The target was a DUF5648 domain-containing protein from Micromonosporaceae, possibly a single domain of a longer chain. Its site was a patch of loops and neighbouring strands, and the binder was a nanobody, numbered here sequentially along its chain. All structures were computed, and each change in binding reflects how a prediction rated the variant's interface, with nothing measured.

Target sequence: MLVPTGPVAAAPPPDPVNGTSLYQWWNAARGDYYAAGTEVGNLSAVQNGYAKLRVEGAVITSDTAGTVPLYLFWNPWRQDNYTTATQEGIQSAIAYGYQYVRVEGRVFTTQVAASVPLYTYWNAANADNLTVANPATMNEAVARGYVRVRLEGYVYPAT

Starting nanobody: QVQLVEYGGGSVQAGGYLRLSCVASGSISRFFIMGWYRQAPGKERELVASINRGGSPYYADSVKGRFTISRDNAKNTVYLQMNSLKPEDTAVYYCAARLSKRRFTDYWGQGTQVTVSS

Here is the predicted structure of the unmutated complex.
């Protein structure tokens, strides 16, 4: 029984889990943000002309209790990468013609100690999805006209 | 308003080739993306290939290695070279364009029939 707002009392520290950096990438010609948590995903970003911006947070690499996959979808007509872990996000990707690409890591479905929210932001003028946890990326996105639309889950913060 | 007109459809035997052209009524140099969809009877329309403003192509897995998309901005034309055609490539092929990244405005041609017989 967990509430969407921050917990009243912190759970005990979680056991160590395997995690890896979720990198944010940007391609100006596409007007596209791309969050990647795998070596394959990061290589794809380089190969497709994306510039690395920063680490958003740490996603989980093991099949840890309380986590779900963070799926990457791609819409070739929109030129948009869309990373989501929620049923609502997945159904939206399917409805708008996105194609499943890979899992980029795992996220907690409820807040655990020391974790931060991972959100989807949306820019209607650019038809671009953005998955973000780092406040620096959020500030940049708001300045570009992105708005918060969905909580996707929880990740460990960028260090 | 942009008009798109397809040329080059027709009938061909399996293993053959066709080249489709899509001529736009205005300058395509600033279009965000152009491409080709196809629809076979009883099937949903599917994206076959696209090319963005920067010249980067996309191909559906079913046509990769056999089809090539290109654009000629001076002629306001996008081409689809279709090699090694198969009966399953039989469909109406539609040219499509999106003038800006905004998802709400797509322009479509009338379609051209491609028939591949065994």
């Amino acid at each position: 029984m967990l509430v969407p707002t921050g917990p009243v009392a912190a759970a005990p520290p979680p056991d160590p889990v395997n995690g890896t950096s979720l990198y944010q990438w940007w391609n100006a010609a596409r007007g596209d943000y791309y969050a990647a948590g795998t070596e394959v995903g990061n290589l794809s970003a380089v190969q497709n002309g994306y510039a690395k911006l920063r680490v958003e947070g740490a996603v989980i690499t093991s099949d840890t209790a309380g986590t779900v996959p963070l799926y990457l979808f791609w819409n070739p007509w929109r030129q948009d990468n869309y990373t989501t872990a929620t049923q609502e996000g997945i159904q939206s990707a399917i409805a708008y013609g996105y194609q499943y690409v890979r899992v980029e890591g795992r996220v907690f479905t409820t807040q655990v100690a020391a974790s931060v929210p991972l959100y989807t932001y949306w820019n209607a003028a650019n038809a671009d999805n953005l998955t973000v946890a780092n406040p620096a990326t959020m500030n940049e996105a708001v300045a570009r006209g992105y708005v918060r639309v969905r909580l996707e889950g929880y990740v460990y913060p960028a260090t | 308003q942009v008009q798109l007109v397809e040329y080059g459809g027709g009938s061909v035997q399996a293993g053959g080739y066709l080249r489709l052209s899509c001529v736009a009524s205005g300058s395509i140099s600033r279009f965000f993306i152009m491409g080709w969809y196809r629809q076979a009877p009883g099937k949903e329309r599917e994206l076959v290939a696209s090319i963005n403003r920067g010249g980067s192509p996309y191909y559906a897995d079913s046509v990769k290695g056999r089809f090539t998309i290109s654009r000629d901005n001076a002629k306001n034309t996008v081409y689809l070279q279709m090699n090694s055609l198969k009966p399953e490539d039989t469909a109406v092929y539609y040219c499509a364009a999106r003038l800006s990244k905004r998802r709400f405005t797509d322009y479509w041609g009338q379609g051209t029939q491609v028939t591949v017989s065994s």

In the starting model, binder residues I33, Y37, L47, S50, A96 and R98 packed around target W77, and binder D106 hydrogen-bonded to it. CDR1 and CDR2 also met target Q79, while CDR3 reached target R30, G31, A125 and N126. This served as the initial working design.

The first swap was F32V in CDR1, where the phenylalanine had packed against target Q79. The variant was predicted to be much less able to bind. It had no reliable placement on the target, so new contacts could not be read. Valine is short and branches close to the backbone, and it probably could not replace the ring's reach and broad face. F32 was kept.

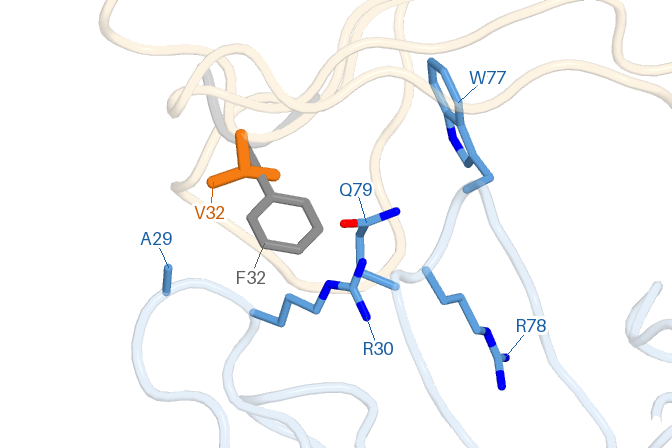
F32V laid onto the earlier pose near target R30, W77 and Q79, with the old side chain gray, the new one orange and target residues blue. Here and below, any dashes link polar atoms that lie close in one sampled model; the text goes by what most predictions agree on, which may be fewer bonds.

The next design combined F32L, S50G, A97P and R103I. Binder F32 had rested on target Q79 and S50 on W77, while A97 grazed W77 and R103 had no regular partner. Modelled with the target, it appeared a far weaker binder, with no dependable pose. Losing the ring or putting a backbone-constraining proline at the base of CDR3 could have been responsible, but no swap was isolated. None was retained.

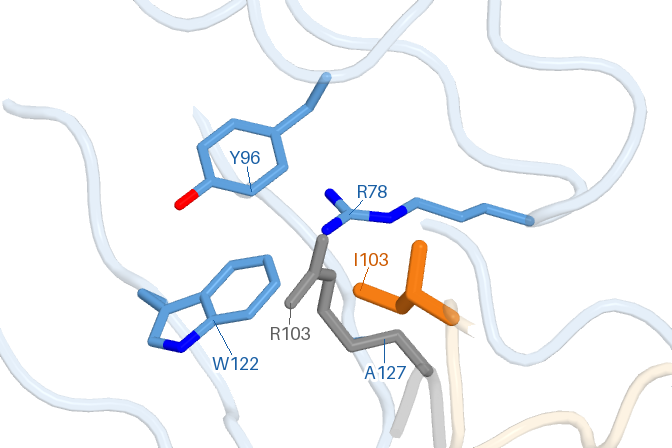
R103I overlaid on the earlier pose, with target R78, W122 and A127.

M34V, N52D, R53S and T105V came together. Binder N52 in CDR2 had hydrogen-bonded to target Q79, M34 had only brushed W77, and the other two made no lasting contact. Predicted association deteriorated sharply, and the complex became uncertain. Aspartate cannot donate a hydrogen bond as asparagine does, though altered packing within the nanobody was also plausible. The working design stood.

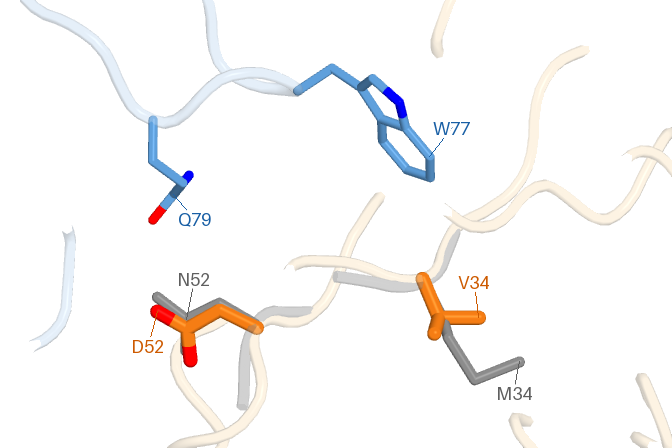
N52D and M34V placed on the earlier pose beside target W77 and Q79.

Another design carried I33Q, G35I, Y58M and R98N. Binder I33 had packed on target W77 and Q79, and G35 lay at the edge of W77. Y58 had covered target P76 and hydrogen-bonded to Q99, while R98 lay against W77, near the like charge of target R78. Computed binding fell steeply, leaving no trustworthy arrangement. Any relief of charge repulsion was perhaps outweighed by disturbed packing around W77 and the loss of the tyrosine. The set was dropped.

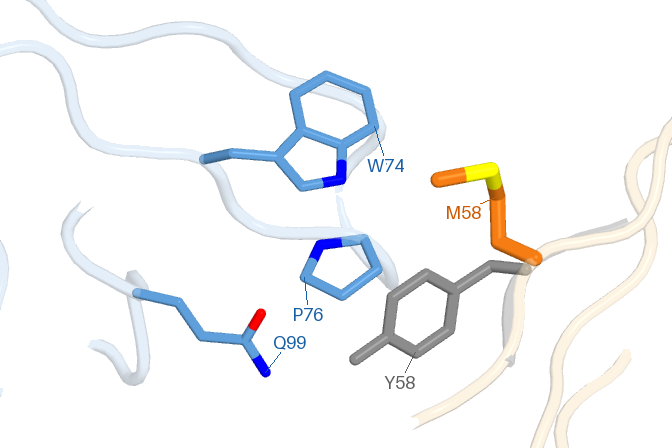
Y58M superposed on the earlier pose, with target W74, P76 and Q99.

A96S and D106T were built into CDR3 of the working design. Both old residues had met target W77, the alanine by packing and the aspartate through a hydrogen bond. The variant was predicted to be much the weaker binder and could not be docked with confidence. Serine added polarity beside the indole ring, and threonine removed a carboxylate well suited to accepting its NH, so either might have hurt. Neither was kept.

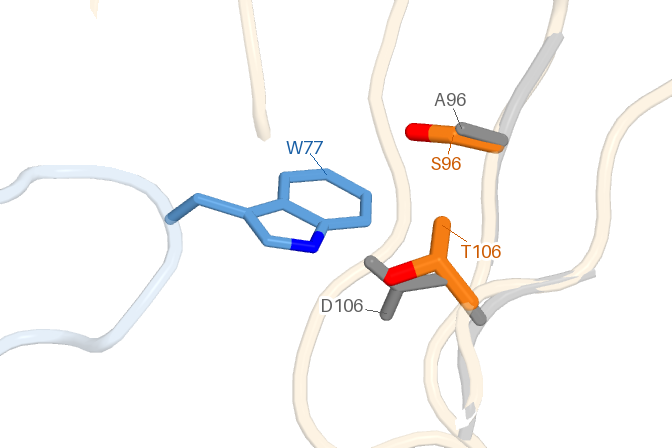
D106T and A96S laid onto the earlier pose around target W77.

F32Y, I33F, G35S and Y58I followed. The three CDR1 positions had bordered target Q79 and W77, and binder Y58 had engaged P76 and Q99. These swaps were expected to leave the nanobody far less able to bind, and no clear pose emerged. Larger side chains may have crowded W77, while isoleucine had no hydroxyl to offer Q99. All were discarded.

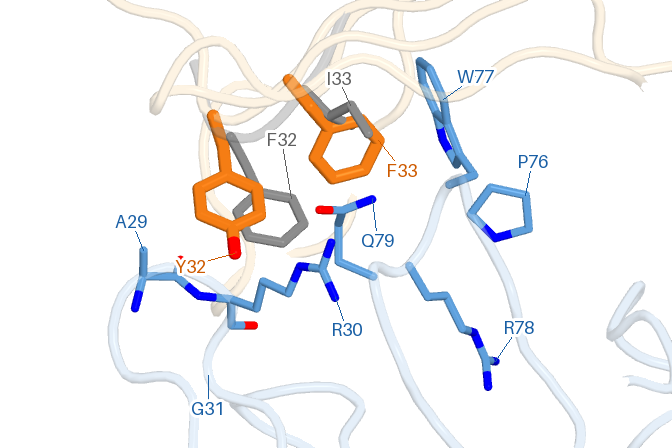
F32Y and I33F on the earlier pose, near target P76, W77 and Q79.

The next set was F32Y, G35N, Y58R and A97T. Binder G35 and A97 had each lightly touched target W77, with F32 on Q79 and Y58 on P76 and Q99. In the model this looked a much weaker binder, without a settled position. The two small residues may have left room that asparagine and threonine filled, although the aromatic swaps could equally explain it. The working design was unchanged.

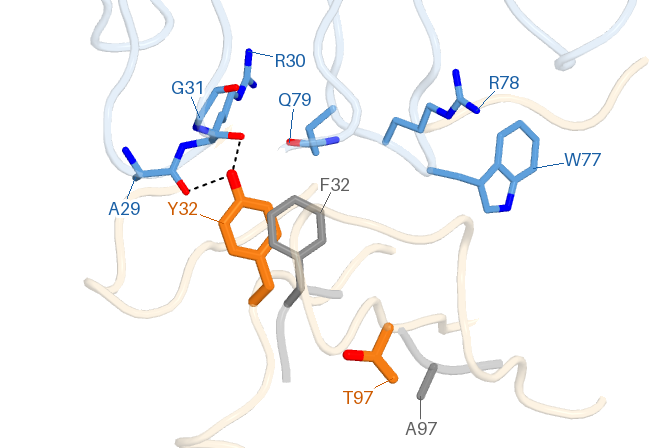
F32Y and A97T beside target R30, W77 and Q79.

I33M, M34L, K101T and R102F spanned CDR1 and CDR3. Binder I33 had contacted target W77 and Q79, and M34 had skimmed W77. K101 had hydrogen-bonded to the backbone of target R30 and N126 and packed on G31 and N126, while R102 rested on A125. Modelled association worsened greatly, and the placement was unreliable. Threonine was probably too short for lysine's bridge between two target loops, though its share of the loss was unknown. Nothing was carried forward.

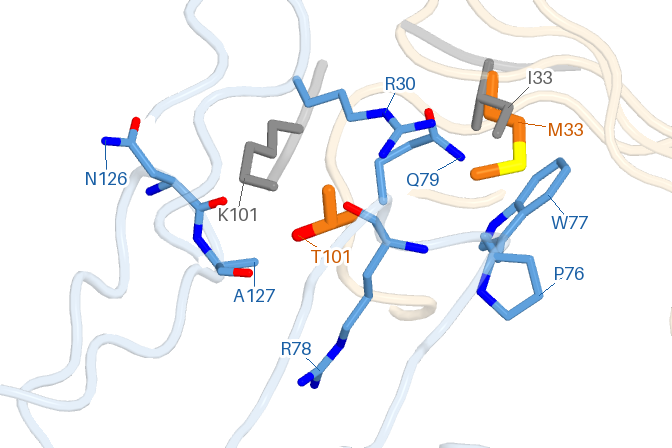
K101T and I33M overlaid on the earlier pose, with target R30, W77, Q79 and N126.

R102S was tried alone, at the CDR3 position that had packed on target A125. Predicted binding improved. The serine kept that packing and added a hydrogen bond to the A125 backbone, and binder K101 gained one to the backbone of target Q79. A small side chain probably let CDR3 settle closer to the target loop. This became the working design.

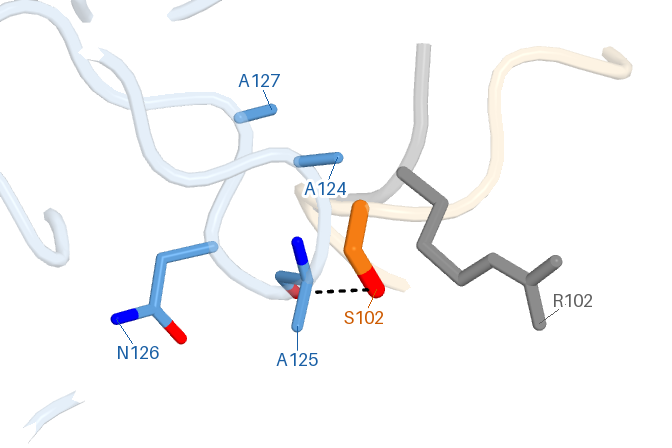
R102S beside target A124, A125, N126 and A127.

Y58R was then made in the new working design, replacing the tyrosine that lay on target P76 and hydrogen-bonded to Q99. The variant was computed to be by far the weaker binder and had no credible pose. Aromatic rings stack well on proline, and arginine, although able to donate hydrogen bonds, likely could not reproduce that flat support with a well-placed hydroxyl. Y58 stayed.

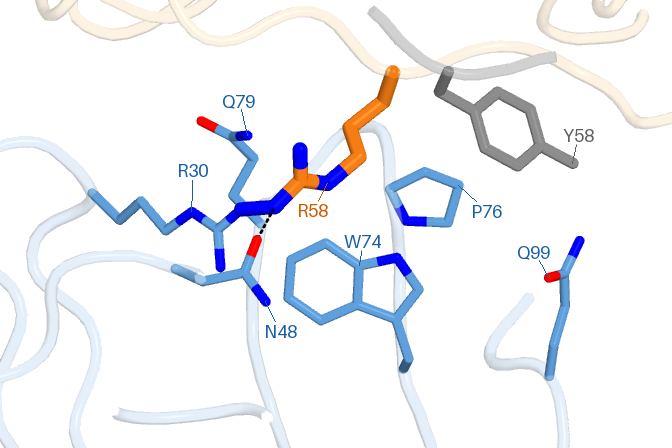
Y58R with target W74, P76 and Q99.

S102K replaced the serine that packed on target A125 and hydrogen-bonded to its backbone. The swap was predicted to leave the nanobody much less able to bind. Lysine still touched A125, but that hydrogen bond disappeared, as did the one from binder K101 to target Q79. Together with the earlier arginine, this suggested that a long, positive side chain fitted poorly here. S102 was retained.

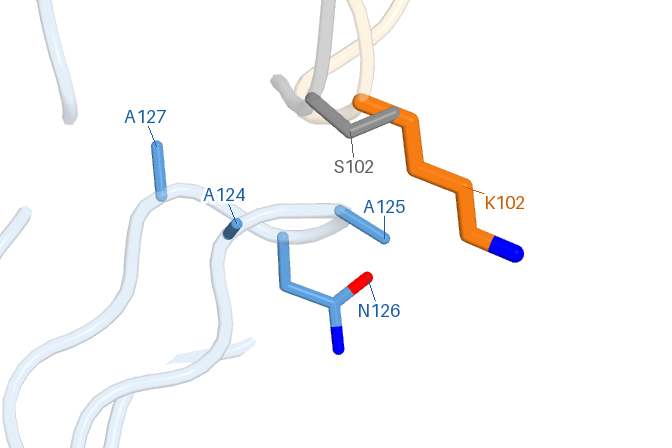
S102K against target A124, A125 and N126.

F32E, Y58I, A97F and K101H were combined. Binder F32 now packed on target R30, R78 and Q79, Y58 held P76 and Q99, and A97 grazed W77. K101 hydrogen-bonded to the backbone of target R30 and Q79 and lay against G31, N126 and A127. The modelled variant seemed a far weaker binder, its orientation unresolved. Glutamate might have complemented the target arginines, but the set also removed two contacting rings and lysine's reach. It was set aside.

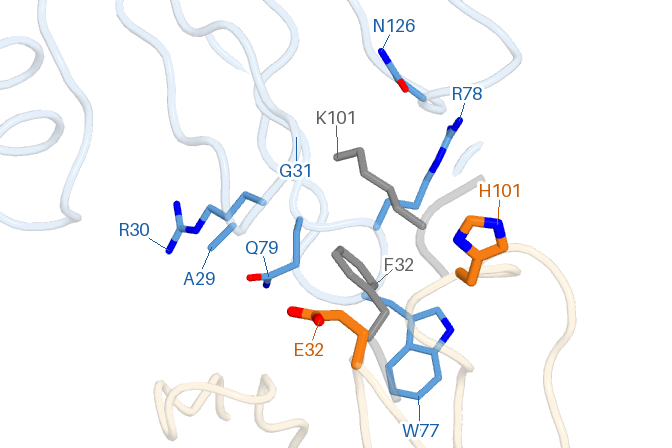
K101H and F32E placed on the earlier pose, with target R30, R78, Q79 and N126.

Y58V, R98T, S102R and D106Y came next. Binder Y58 had engaged target P76 and Q99, R98 and D106 had flanked W77, and S102 had hydrogen-bonded to A125. Predicted association declined severely, with no convincing complex. The set undid the serine swap and removed the side chains bonding to Q99 and W77, so several causes were plausible. The working design remained.

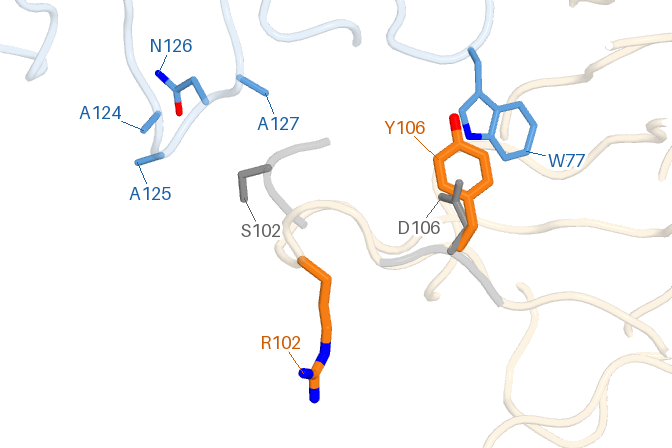
D106Y and S102R on the earlier pose, near target W77, A125 and N126.

N52T, G54Q, S102A and F104L were tried together. Binder N52 had packed on and hydrogen-bonded to target Q79, and G54 had no steady partner. S102 had bonded to the A125 backbone, and F104 had packed on target W122. Computed binding improved. T52 and A102 kept their packing but lost the hydrogen bonds, Q54 just brushed target A29, L104 made no regular contact, and binder I33 left Q79. These contacts did not explain the gain, though they suggested that neither hydrogen bond was essential. All four swaps entered the working design.

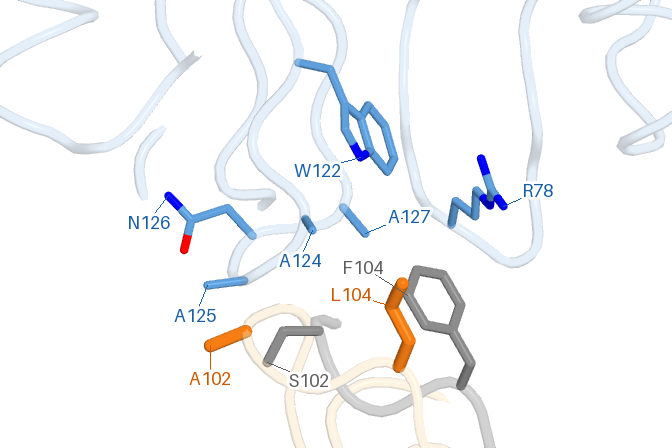
S102A and F104L with target W122, A124 and A125.

R103M and L104G were built on that working design, in which neither CDR3 residue had a consistent target contact. The variant was predicted to be the stronger binder. M103 packed on target R78, W122, A124 and A127 and formed a backbone-to-backbone hydrogen bond with A124, while binder A102 formed another with A125. G104 stayed clear of the target. Binder K101 exchanged its bonds to the R30 and Q79 backbone for one to A28 and left A127. Methionine probably suited this largely nonpolar patch and avoided repulsion from R78, while glycine may have let the loop bend into place. Their effects were not separated, and both were kept.

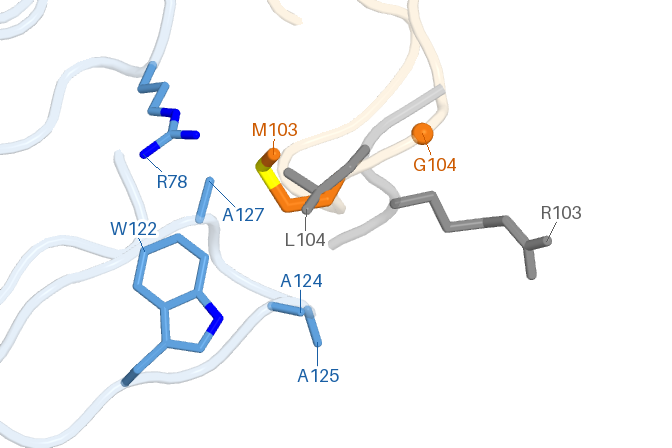
R103M and L104G beside target R78, W122, A124 and A127.

That design was the best overall, with a confidently modelled interface and much better predicted binding than the start. Its net swaps were N52T, G54Q, R102A, R103M and F104G.

Final nanobody: QVQLVEYGGGSVQAGGYLRLSCVASGSISRFFIMGWYRQAPGKERELVASITRQGSPYYADSVKGRFTISRDNAKNTVYLQMNSLKPEDTAVYYCAARLSKAMGTDYWGQGTQVTVSS

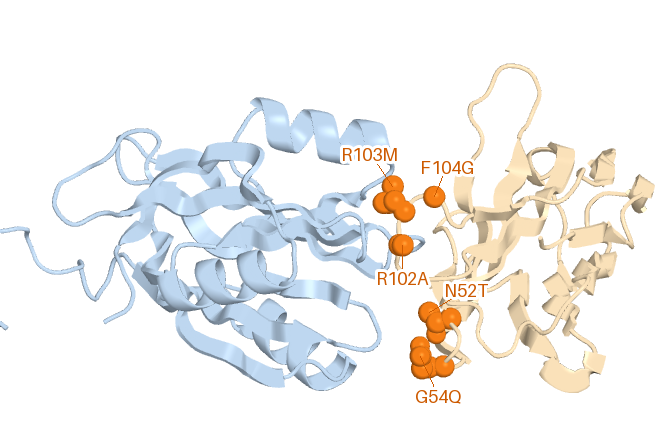
The whole final complex, with the target pale blue, the binder pale orange and side chains differing from the start as orange spheres.

The predictions favored a binder that enclosed target W77 with I33, Y37, L47, S50, A96 and R98 and offered it an acceptor at D106, although none of these was swapped alone. Single swaps supported an aromatic ring at binder 32, against target R30 and Q79, and tyrosine at 58, on P76 and Q99. In CDR3, the best model had a long donor at 101 reaching the target backbone, a small residue at 102 against A125, and a flexible hydrophobic side chain at 103 against W122 and A124, followed by glycine. The swaps to avoid were valine at 32, arginine at 58 and long, positive residues at 102, with more tentative evidence against adding bulk or polarity around W77.